Mutations in an antibody Fv modelled against an S4 domain-containing protein

The starting design is an antibody Fv that sits against helices and adjoining loops near the N-terminus of its target, an RNA-binding S4 domain-containing protein from Rhodospirillales.

Target sequence: MEALRIDKWLWFARFCKSRSLAQHLLAEGGVILNERPVVKASATVRSGDELIFRQGRAWRRVLVLDLGHRRGPAPEAQGLYRELAAPEAATDPWEWPPALPFPTSDSPPGGTRRKP

Starting design: VH: DVQLQESGPSLVKPSQTLSLTCSVTGDSISSGYWSWIRKFPGNRLEYMGYVDEDGDTGYNPSLKSRISITRDTSKNQYYLDLNSVTTEDTATYYCANNSKDYWGQGTLVTVSA VL: DIVLTQSPATLSVTPGNSVSLSCRASQSIRYALHWYQQKSHESPRLLIKFVNTLESGIPSRFSGSGSGTDFTLSINSVETEDFGMYFCQQDQDDIATFGGGTKLEIK

Backbone model:
Amino acid sequence: MEALRIDKWLWFARFCKSRSLAQHLLAEGGVILNERPVVKASATVRSGDELIFRQGRAWRRVLVLDLGHRRGPAPEAQGLYRELAAPEAATDPWEWPPALPFPTSDSPPGGTRRKP
Amino acid sequence: DVQLQESGPSLVKPSQTLSLTCSVTGDSISSGYWSWIRKFPGNRLEYMGYVDEDGDTGYNPSLKSRISITRDTSKNQYYLDLNSVTTEDTATYYCANNSKDYWGQGTLVTVSA
Amino acid sequence: DIVLTQSPATLSVTPGNSVSLSCRASQSIRYALHWYQQKSHESPRLLIKFVNTLESGIPSRFSGSGSGTDFTLSINSVETEDFGMYFCQQDQDDIATFGGGTKLEIK
Repeated sequence: MEALRIDKWLWFARFCKSRSLAQHLLAEGGVILNERPVVKASATVRSGDELIFRQGRAWRRVLVLDLGHRRGPAPEAQGLYRELAAPEAATDPWEWPPALPFPTSDSPPGGTRRKP
Repeated sequence: DVQLQESGPSLVKPSQTLSLTCSVTGDSISSGYWSWIRKFPGNRLEYMGYVDEDGDTGYNPSLKSRISITRDTSKNQYYLDLNSVTTEDTATYYCANNSKDYWGQGTLVTVSA
Repeated sequence: DIVLTQSPATLSVTPGNSVSLSCRASQSIRYALHWYQQKSHESPRLLIKFVNTLESGIPSRFSGSGSGTDFTLSINSVETEDFGMYFCQQDQDDIATFGGGTKLEIK
């Protein structure tokens, strides 16, 4: 089955403005693949996988429908995934949504970090 | 333990193509993305573009269709071609890895008749 | 496109004193801001990534702060090996851009 790096997929799907930001999100523990935290920049995703990740002040849970082949316009990018739940706002930048593993990263991007 | 080394001509005539090679050791060029950056006289840095682990590229719009970045994974090398150079392309050219914590030593390329 | 403006262009300092270098972005880049040092005849050296994370091997006298559009590199008790050029760089968008640089020189 075809696989694509998660950082590249997040960039294709327009969840991250650059691959550098996507790699940073991974490193700080902001991505959960199929109920497991992932932190390696080389981590990959396949169609049918589920991703949970932070985007700005919201948590997203999506089903990967397609890996894509480029960072295209927003309608094309929206076709790469299906929202599995409405985005959940994070009221505290240090708080993880309920029922998710907490992140492993200690990096403080703009003061954001996980709190118990 | 990652090392990058630029090689190519130090003198290029106007209207010609500037061609440089970056040789990488200590990491595979298939593991991330790799960049070209140049420094003009007067210490201005310009990001030129990248080639990624799948061979896809991204280029600085200021260089438009003059730039091409390619790679040869069997040699663990990636390349810069800059077409139709002018004296304004005189610069020190660097290759660097994705996170830019490893840079080559730089190679001065002078464009002169 | 995102323009980074560094100030001052030149900063003269006596070793042992502390300095702050400014980088301002033309639009918010949140935390996608990195700092480089370049000494004469050397390649650029990454000092700080993502505003305030010191790269391995960088002395603790270097620190970074800021967010959004305004960023600062601070050097506490400048040493003679610190003189040279300092650049900020953003990579929030696909193609990175650099600031114009600040030259740190001995007073």

Numbering is sequential along each chain; binder residues are marked VH or VL, and unmarked residues belong to the target. Acidic side chains in CDR-H2 form salt bridges with Arg5, Lys8 and Arg19. VL lays aromatic rings against Leu21 and His24, while its CDR-L3 meets Trp11, Lys17, Ser18 and Ser20.

All structures and effects come from computational prediction, with nothing measured in a laboratory. Each trial alters the best design so far, called the template, and is judged against it.

Trial 1. Lysine goes in place of VH Ser31, which makes a backbone hydrogen bond with Arg5, and asparagine in place of VH Asp54, which pairs with Lys8. Computed binding goes down sharply. No reliable pose emerges. Adding a positive charge and removing a negative one probably suits this basic surface badly, though the two effects cannot be separated.

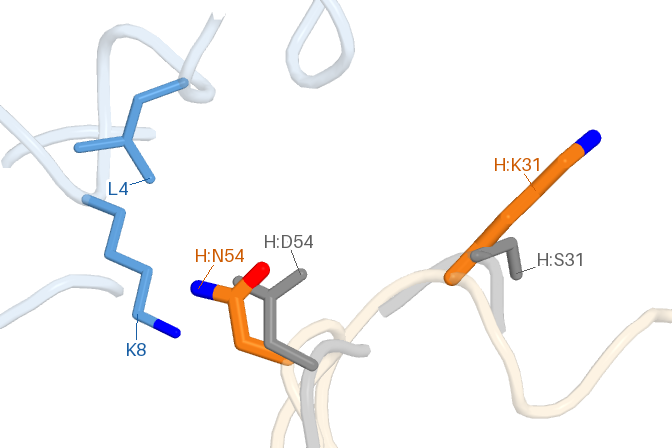
Asparagine in place of VH Asp54 and lysine in place of VH Ser31, overlaid on the template's pose, with old side chains gray, new ones orange and target residues Leu4 and Lys8 blue. Each close-up shows one of several predicted models, with close polar atoms joined by dashes; the text counts only contacts that most of the models share.

Trial 2. Isoleucine goes in place of VH Tyr33, which only grazes Arg19, Ser20 and Gln23. The variant is a better predicted binder and becomes the template. VH Ile33 rests against Arg19, suggesting that a compact, branched hydrocarbon fits beside the arginine better than a broad ring.

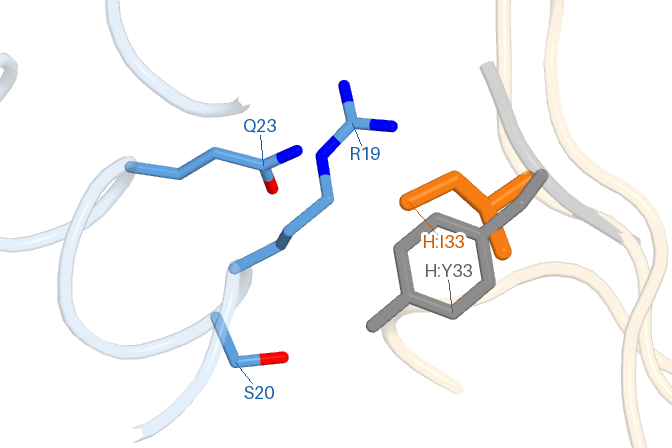
Isoleucine in place of VH Tyr33, with Arg19, Ser20 and Gln23.

Trial 3. The mutations are alanine in place of VH Asp54, a partner of Lys8, and lysine in place of VL Asp91, which hydrogen-bonds to Ser18 and Ser20. The calculation strongly disfavors the pair. The Fv cannot be placed with confidence. Loss of the Lys8 salt bridge is a plausible cause, but neither mutation is tested alone.

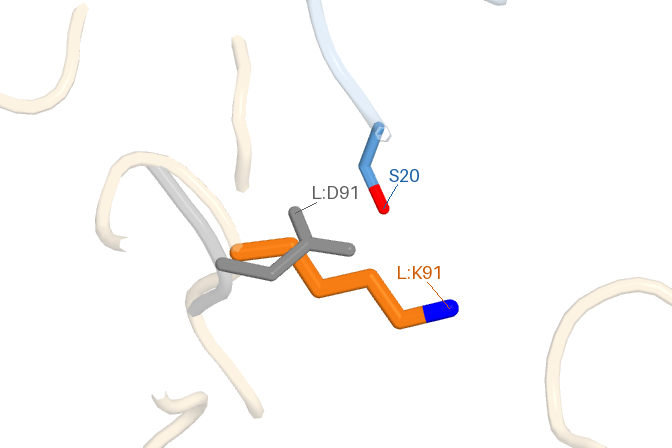
Lysine in place of VL Asp91, overlaid on the template's pose, with Ser20.

Trial 4. Aspartate goes in place of VH Glu53, which lies against Arg5 and forms salt bridges with it and Arg19, close to the like-charged Asp7. This variant is expected to be a much weaker binder, and its pose is uncertain. Since the charge is unchanged, the extra reach of glutamate probably matters.

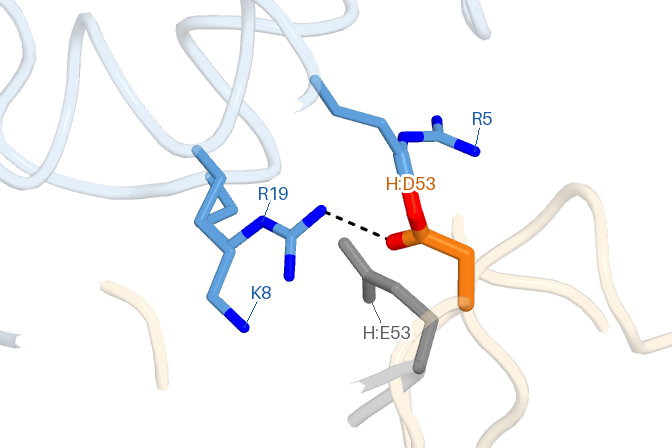
Aspartate in place of VH Glu53, with Arg5, Lys8 and Arg19.

Trial 5. Glycine goes in place of VH Asp52, which bridges Lys8 and Arg19, and leucine in place of VL Phe50, which rests on His24. The combination underperforms badly in silico. No dependable complex is modelled, perhaps because the carboxylate is lost, the ring is lost, or both.

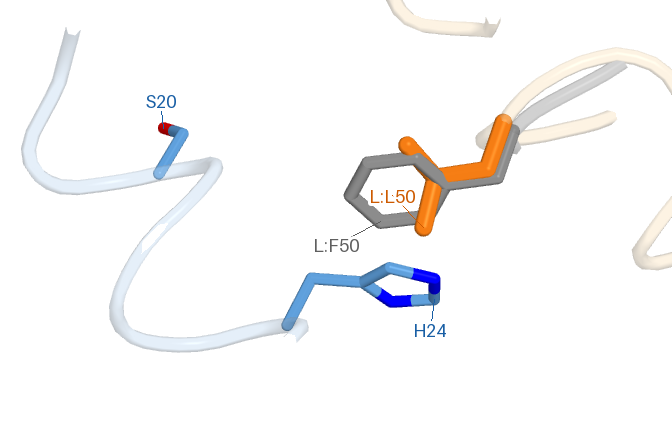
Leucine in place of VL Phe50, overlaid on the template's pose, with Ser20 and His24.

Trial 6. This trial puts serine in place of VH Glu53, the partner of Arg5 and Arg19, and lysine in place of VH Asn98, which in the template only brushes Ser20 and Gln23. Computed binding falls steeply, with no settled pose. Serine cannot form the salt bridges, which may be explanation enough, although the lysine could contribute.

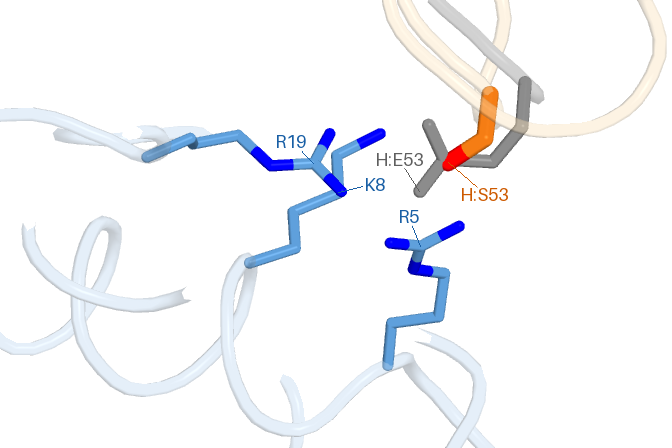
Serine in place of VH Glu53, overlaid on the template's pose, with Arg5, Lys8 and Arg19.

Trial 7. Asparagine goes in place of VH Asp52, the acid shared by Lys8 and Arg19. The result is a far poorer predicted binder whose placement is unresolved. Asparagine keeps roughly the shape of aspartate but is neutral, so the charge itself appears necessary.

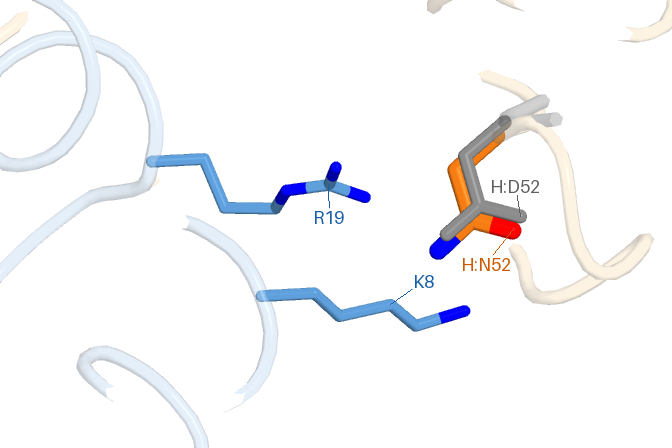
Asparagine in place of VH Asp52, overlaid on the template's pose, with Lys8 and Arg19.

Trial 8. The mutation is arginine in place of VH Ile33, which leans on Arg19. It is heavily disfavored by the calculation, which yields no trustworthy pose. A long cationic side chain would likely crowd and repel Arg19.

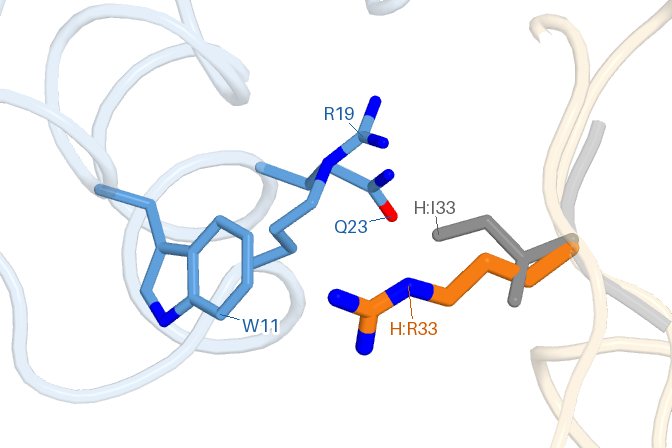
Arginine in place of VH Ile33, overlaid on the template's pose, with Trp11, Arg19 and Gln23.

Trial 9. Serine goes in place of VL Tyr31, which covers Leu21 and His24, and tryptophan in place of VL Asp94, which touches Trp11. A much weaker binder is expected, and its contacts cannot be assigned. Lost aromatic packing at the first site or excess bulk at the second could be responsible.

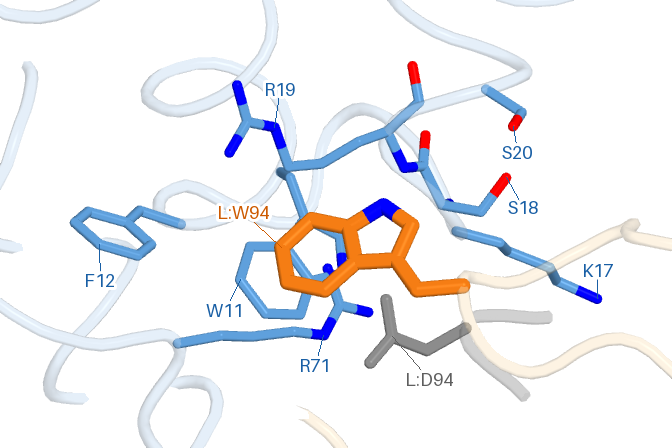
Tryptophan in place of VL Asp94, overlaid on the template's pose, with target residues including Trp11, Ser18 and Arg19.

Trial 10. Aspartate goes in place of VL Gln92, which lies against Lys17 and Leu21 and makes a backbone hydrogen bond with Ser18. Computed binding goes up, and the mutation joins VH Ile33 in the template. VL Asp92 forms a salt bridge with Lys17, which apparently outweighs the contacts given up.

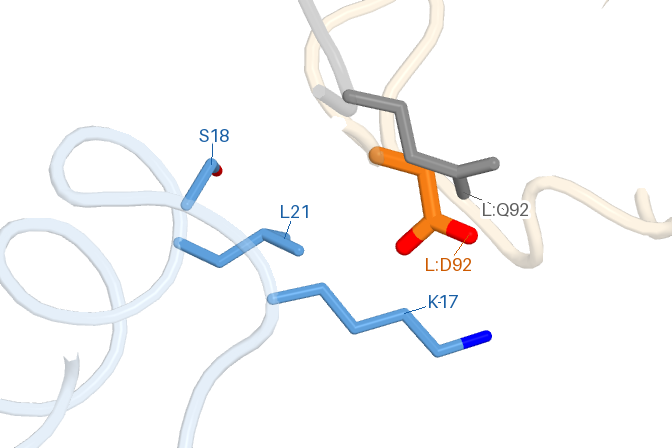
Aspartate in place of VL Gln92, with Lys17, Ser18 and Leu21.

Trial 11. Glycine goes in place of VL Asp91, which has a backbone hydrogen bond with Ser18 and both touches and hydrogen-bonds to Ser20. The variant underperforms in silico. Glycine keeps only the Ser18 bond, while VL Asp94 leaves Trp11 for Ser18, Arg19 and the backbone of Ser20. A side chain here may help hold the loop in position.

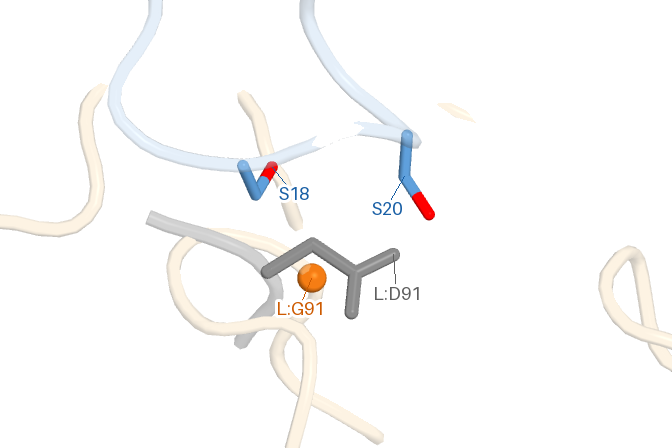
Glycine in place of VL Asp91, with Ser18 and Ser20.

Trial 12. This trial places isoleucine in place of VL Asp94, the neighbor of Trp11. The variant is a far poorer predicted binder, without a well-defined pose. Although a hydrophobic residue might seem to suit tryptophan, this site appears to prefer a small or acidic one.

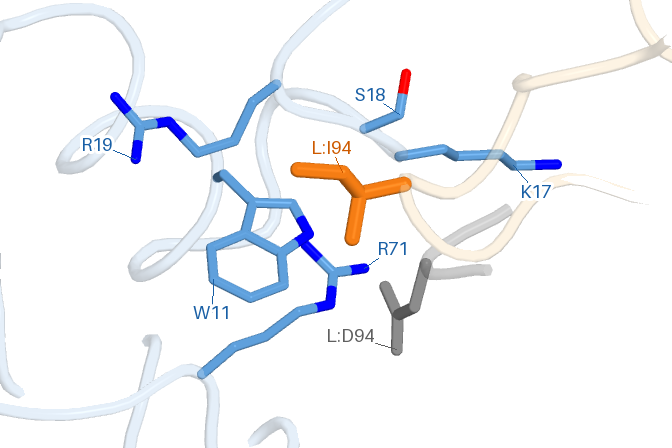
Isoleucine in place of VL Asp94, overlaid on the template's pose, with Trp11, Lys17, Ser18, Arg19 and Arg71.

Trial 13. Glutamate goes in place of VL Asp91, the partner of Ser18 and Ser20. Computed binding is about the same, so the template stands. Glutamate reproduces the hydrogen bonds and packing, suggesting room for a longer polar side chain.

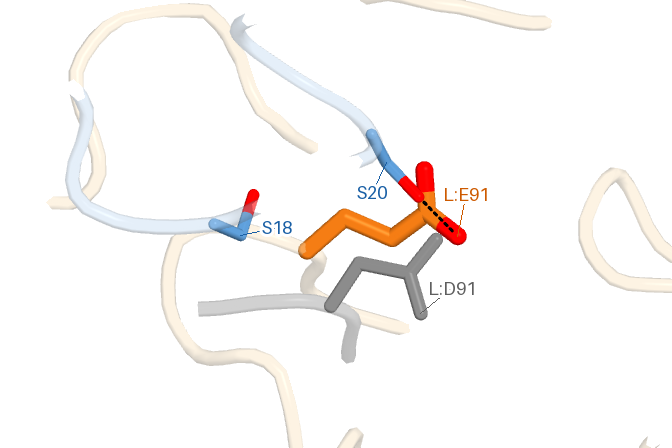
Glutamate in place of VL Asp91, with Ser18 and Ser20.

Trial 14. The mutation is glutamate in place of VH Asp54, which pairs with Lys8. The calculation has no clear preference, and the template is kept. The salt bridge persists, and VH Glu53 no longer lies close to Asp7, without evident benefit. Either length of acid seems to serve here.

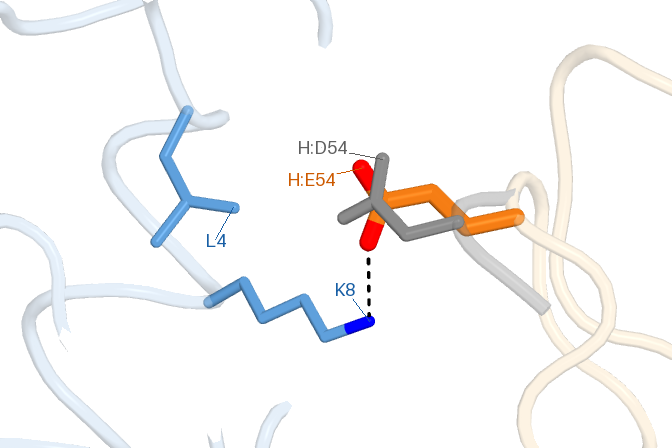
Glutamate in place of VH Asp54, with Leu4 and Lys8.

Trial 15. Phenylalanine goes in place of VL Asp93, which has only glancing contact with Lys17 and Ser18. Computed binding goes far down. The ring makes equally little contact, and VL Asp91 loses its packing against Ser20. These small changes do not explain so large a drop; loop shape or overall charge may be involved.

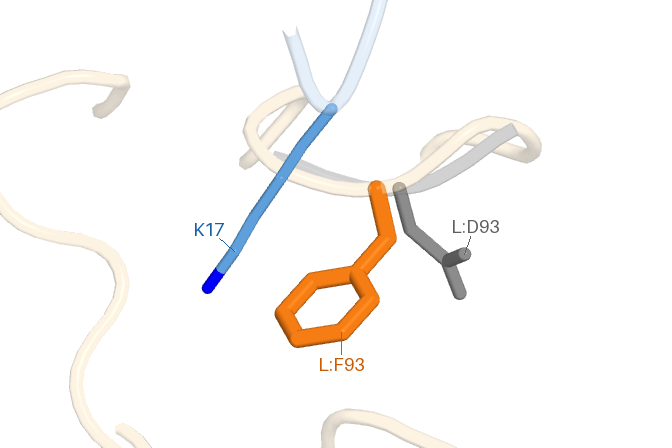
Phenylalanine in place of VL Asp93, with Lys17.

Trial 16. Glutamine goes in place of VH Asp56, another salt-bridge partner of Lys8. The variant performs about equally in silico and is not carried forward. Glutamine hydrogen-bonds to Lys8 and the backbone of His69, which may offset the lost charge.

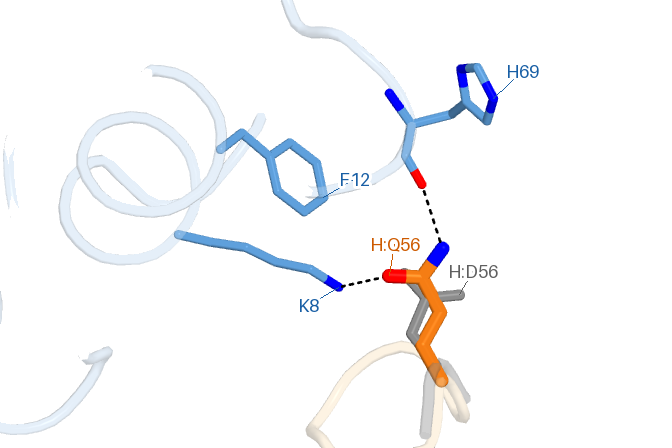
Glutamine in place of VH Asp56, with Lys8, Phe12 and His69.

Trial 17. This trial puts glycine in place of VL Phe50, whose ring lies on His24. The variant is expected to be a weaker binder. Glycine makes no persistent target contact, so the missing ring packing is the likely cost.

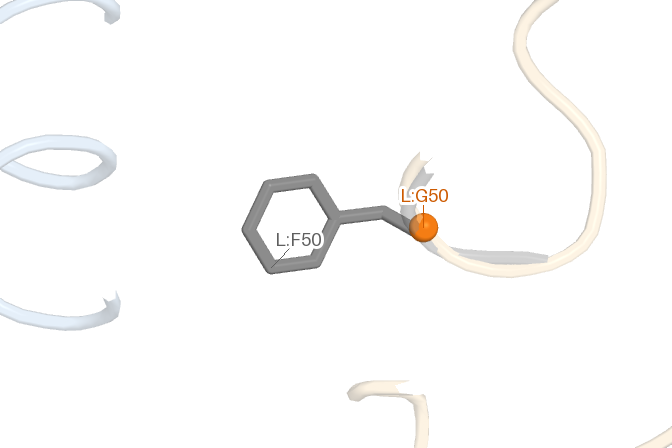
Glycine in place of VL Phe50, with the template overlaid on the variant's pose and no target residue near enough to draw.

Trial 18. Arginine goes in place of VL Asp91, which engages Ser18 and Ser20, and proline in place of VL Ala96, which has no lasting target contact. The pair outperforms the template in silico and is adopted. Arginine keeps the serine contacts despite the reversed charge, and proline stays off the target. Elsewhere, VH Ser99 gains a hydrogen bond to Gln23 and VL Asp92 adds packing against Lys17. Proline may stiffen the loop, but neither mutation can be credited alone.

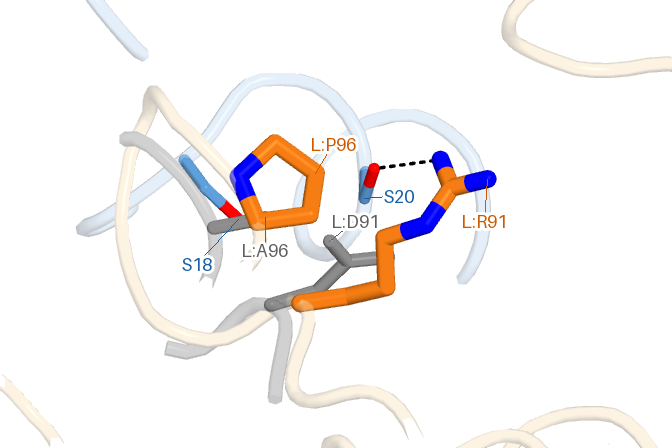
Arginine in place of VL Asp91 and proline in place of VL Ala96, with Ser18 and Ser20.

The best design overall carries VH Ile33, VL Arg91, VL Asp92 and VL Pro96. It is a far better predicted binder than the starting design, and its interface is modelled with confidence.

Final design: VH: DVQLQESGPSLVKPSQTLSLTCSVTGDSISSGIWSWIRKFPGNRLEYMGYVDEDGDTGYNPSLKSRISITRDTSKNQYYLDLNSVTTEDTATYYCANNSKDYWGQGTLVTVSA VL: DIVLTQSPATLSVTPGNSVSLSCRASQSIRYALHWYQQKSHESPRLLIKFVNTLESGIPSRFSGSGSGTDFTLSINSVETEDFGMYFCQQRDDDIPTFGGGTKLEIK

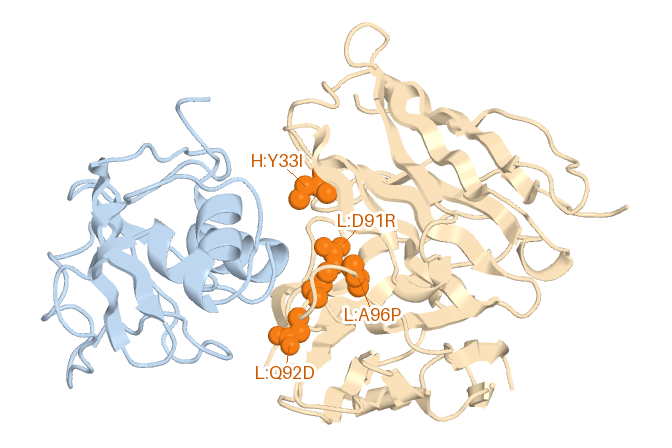
The whole final complex, with the target pale blue, the binder pale orange and side chains that differ from the start as orange spheres.

The predictions favor acids facing the target's basic residues: aspartate at VH 52 for Lys8 and Arg19, the longer glutamate at VH 53 for Arg5 and Arg19, and aspartate at VL 92 for Lys17. The other partners of Lys8 allow some freedom, with either acid at VH 54 and aspartate or glutamine at VH 56. For packing, they favor isoleucine at VH 33 against Arg19 and phenylalanine at VL 50 against His24; VL Tyr31 covers Leu21 and His24 but is never tested alone. VL 91 appears to need a side chain that hydrogen-bonds to Ser20 more than it needs a particular charge, and does best as arginine together with VL Pro96. The changes to avoid, by these predictions, are neutralizing VH Asp52, shortening VH Glu53, placing arginine at VH 33, reducing VL 50 or VL 91 to glycine, and putting hydrophobic residues in place of VL Asp93 or VL Asp94.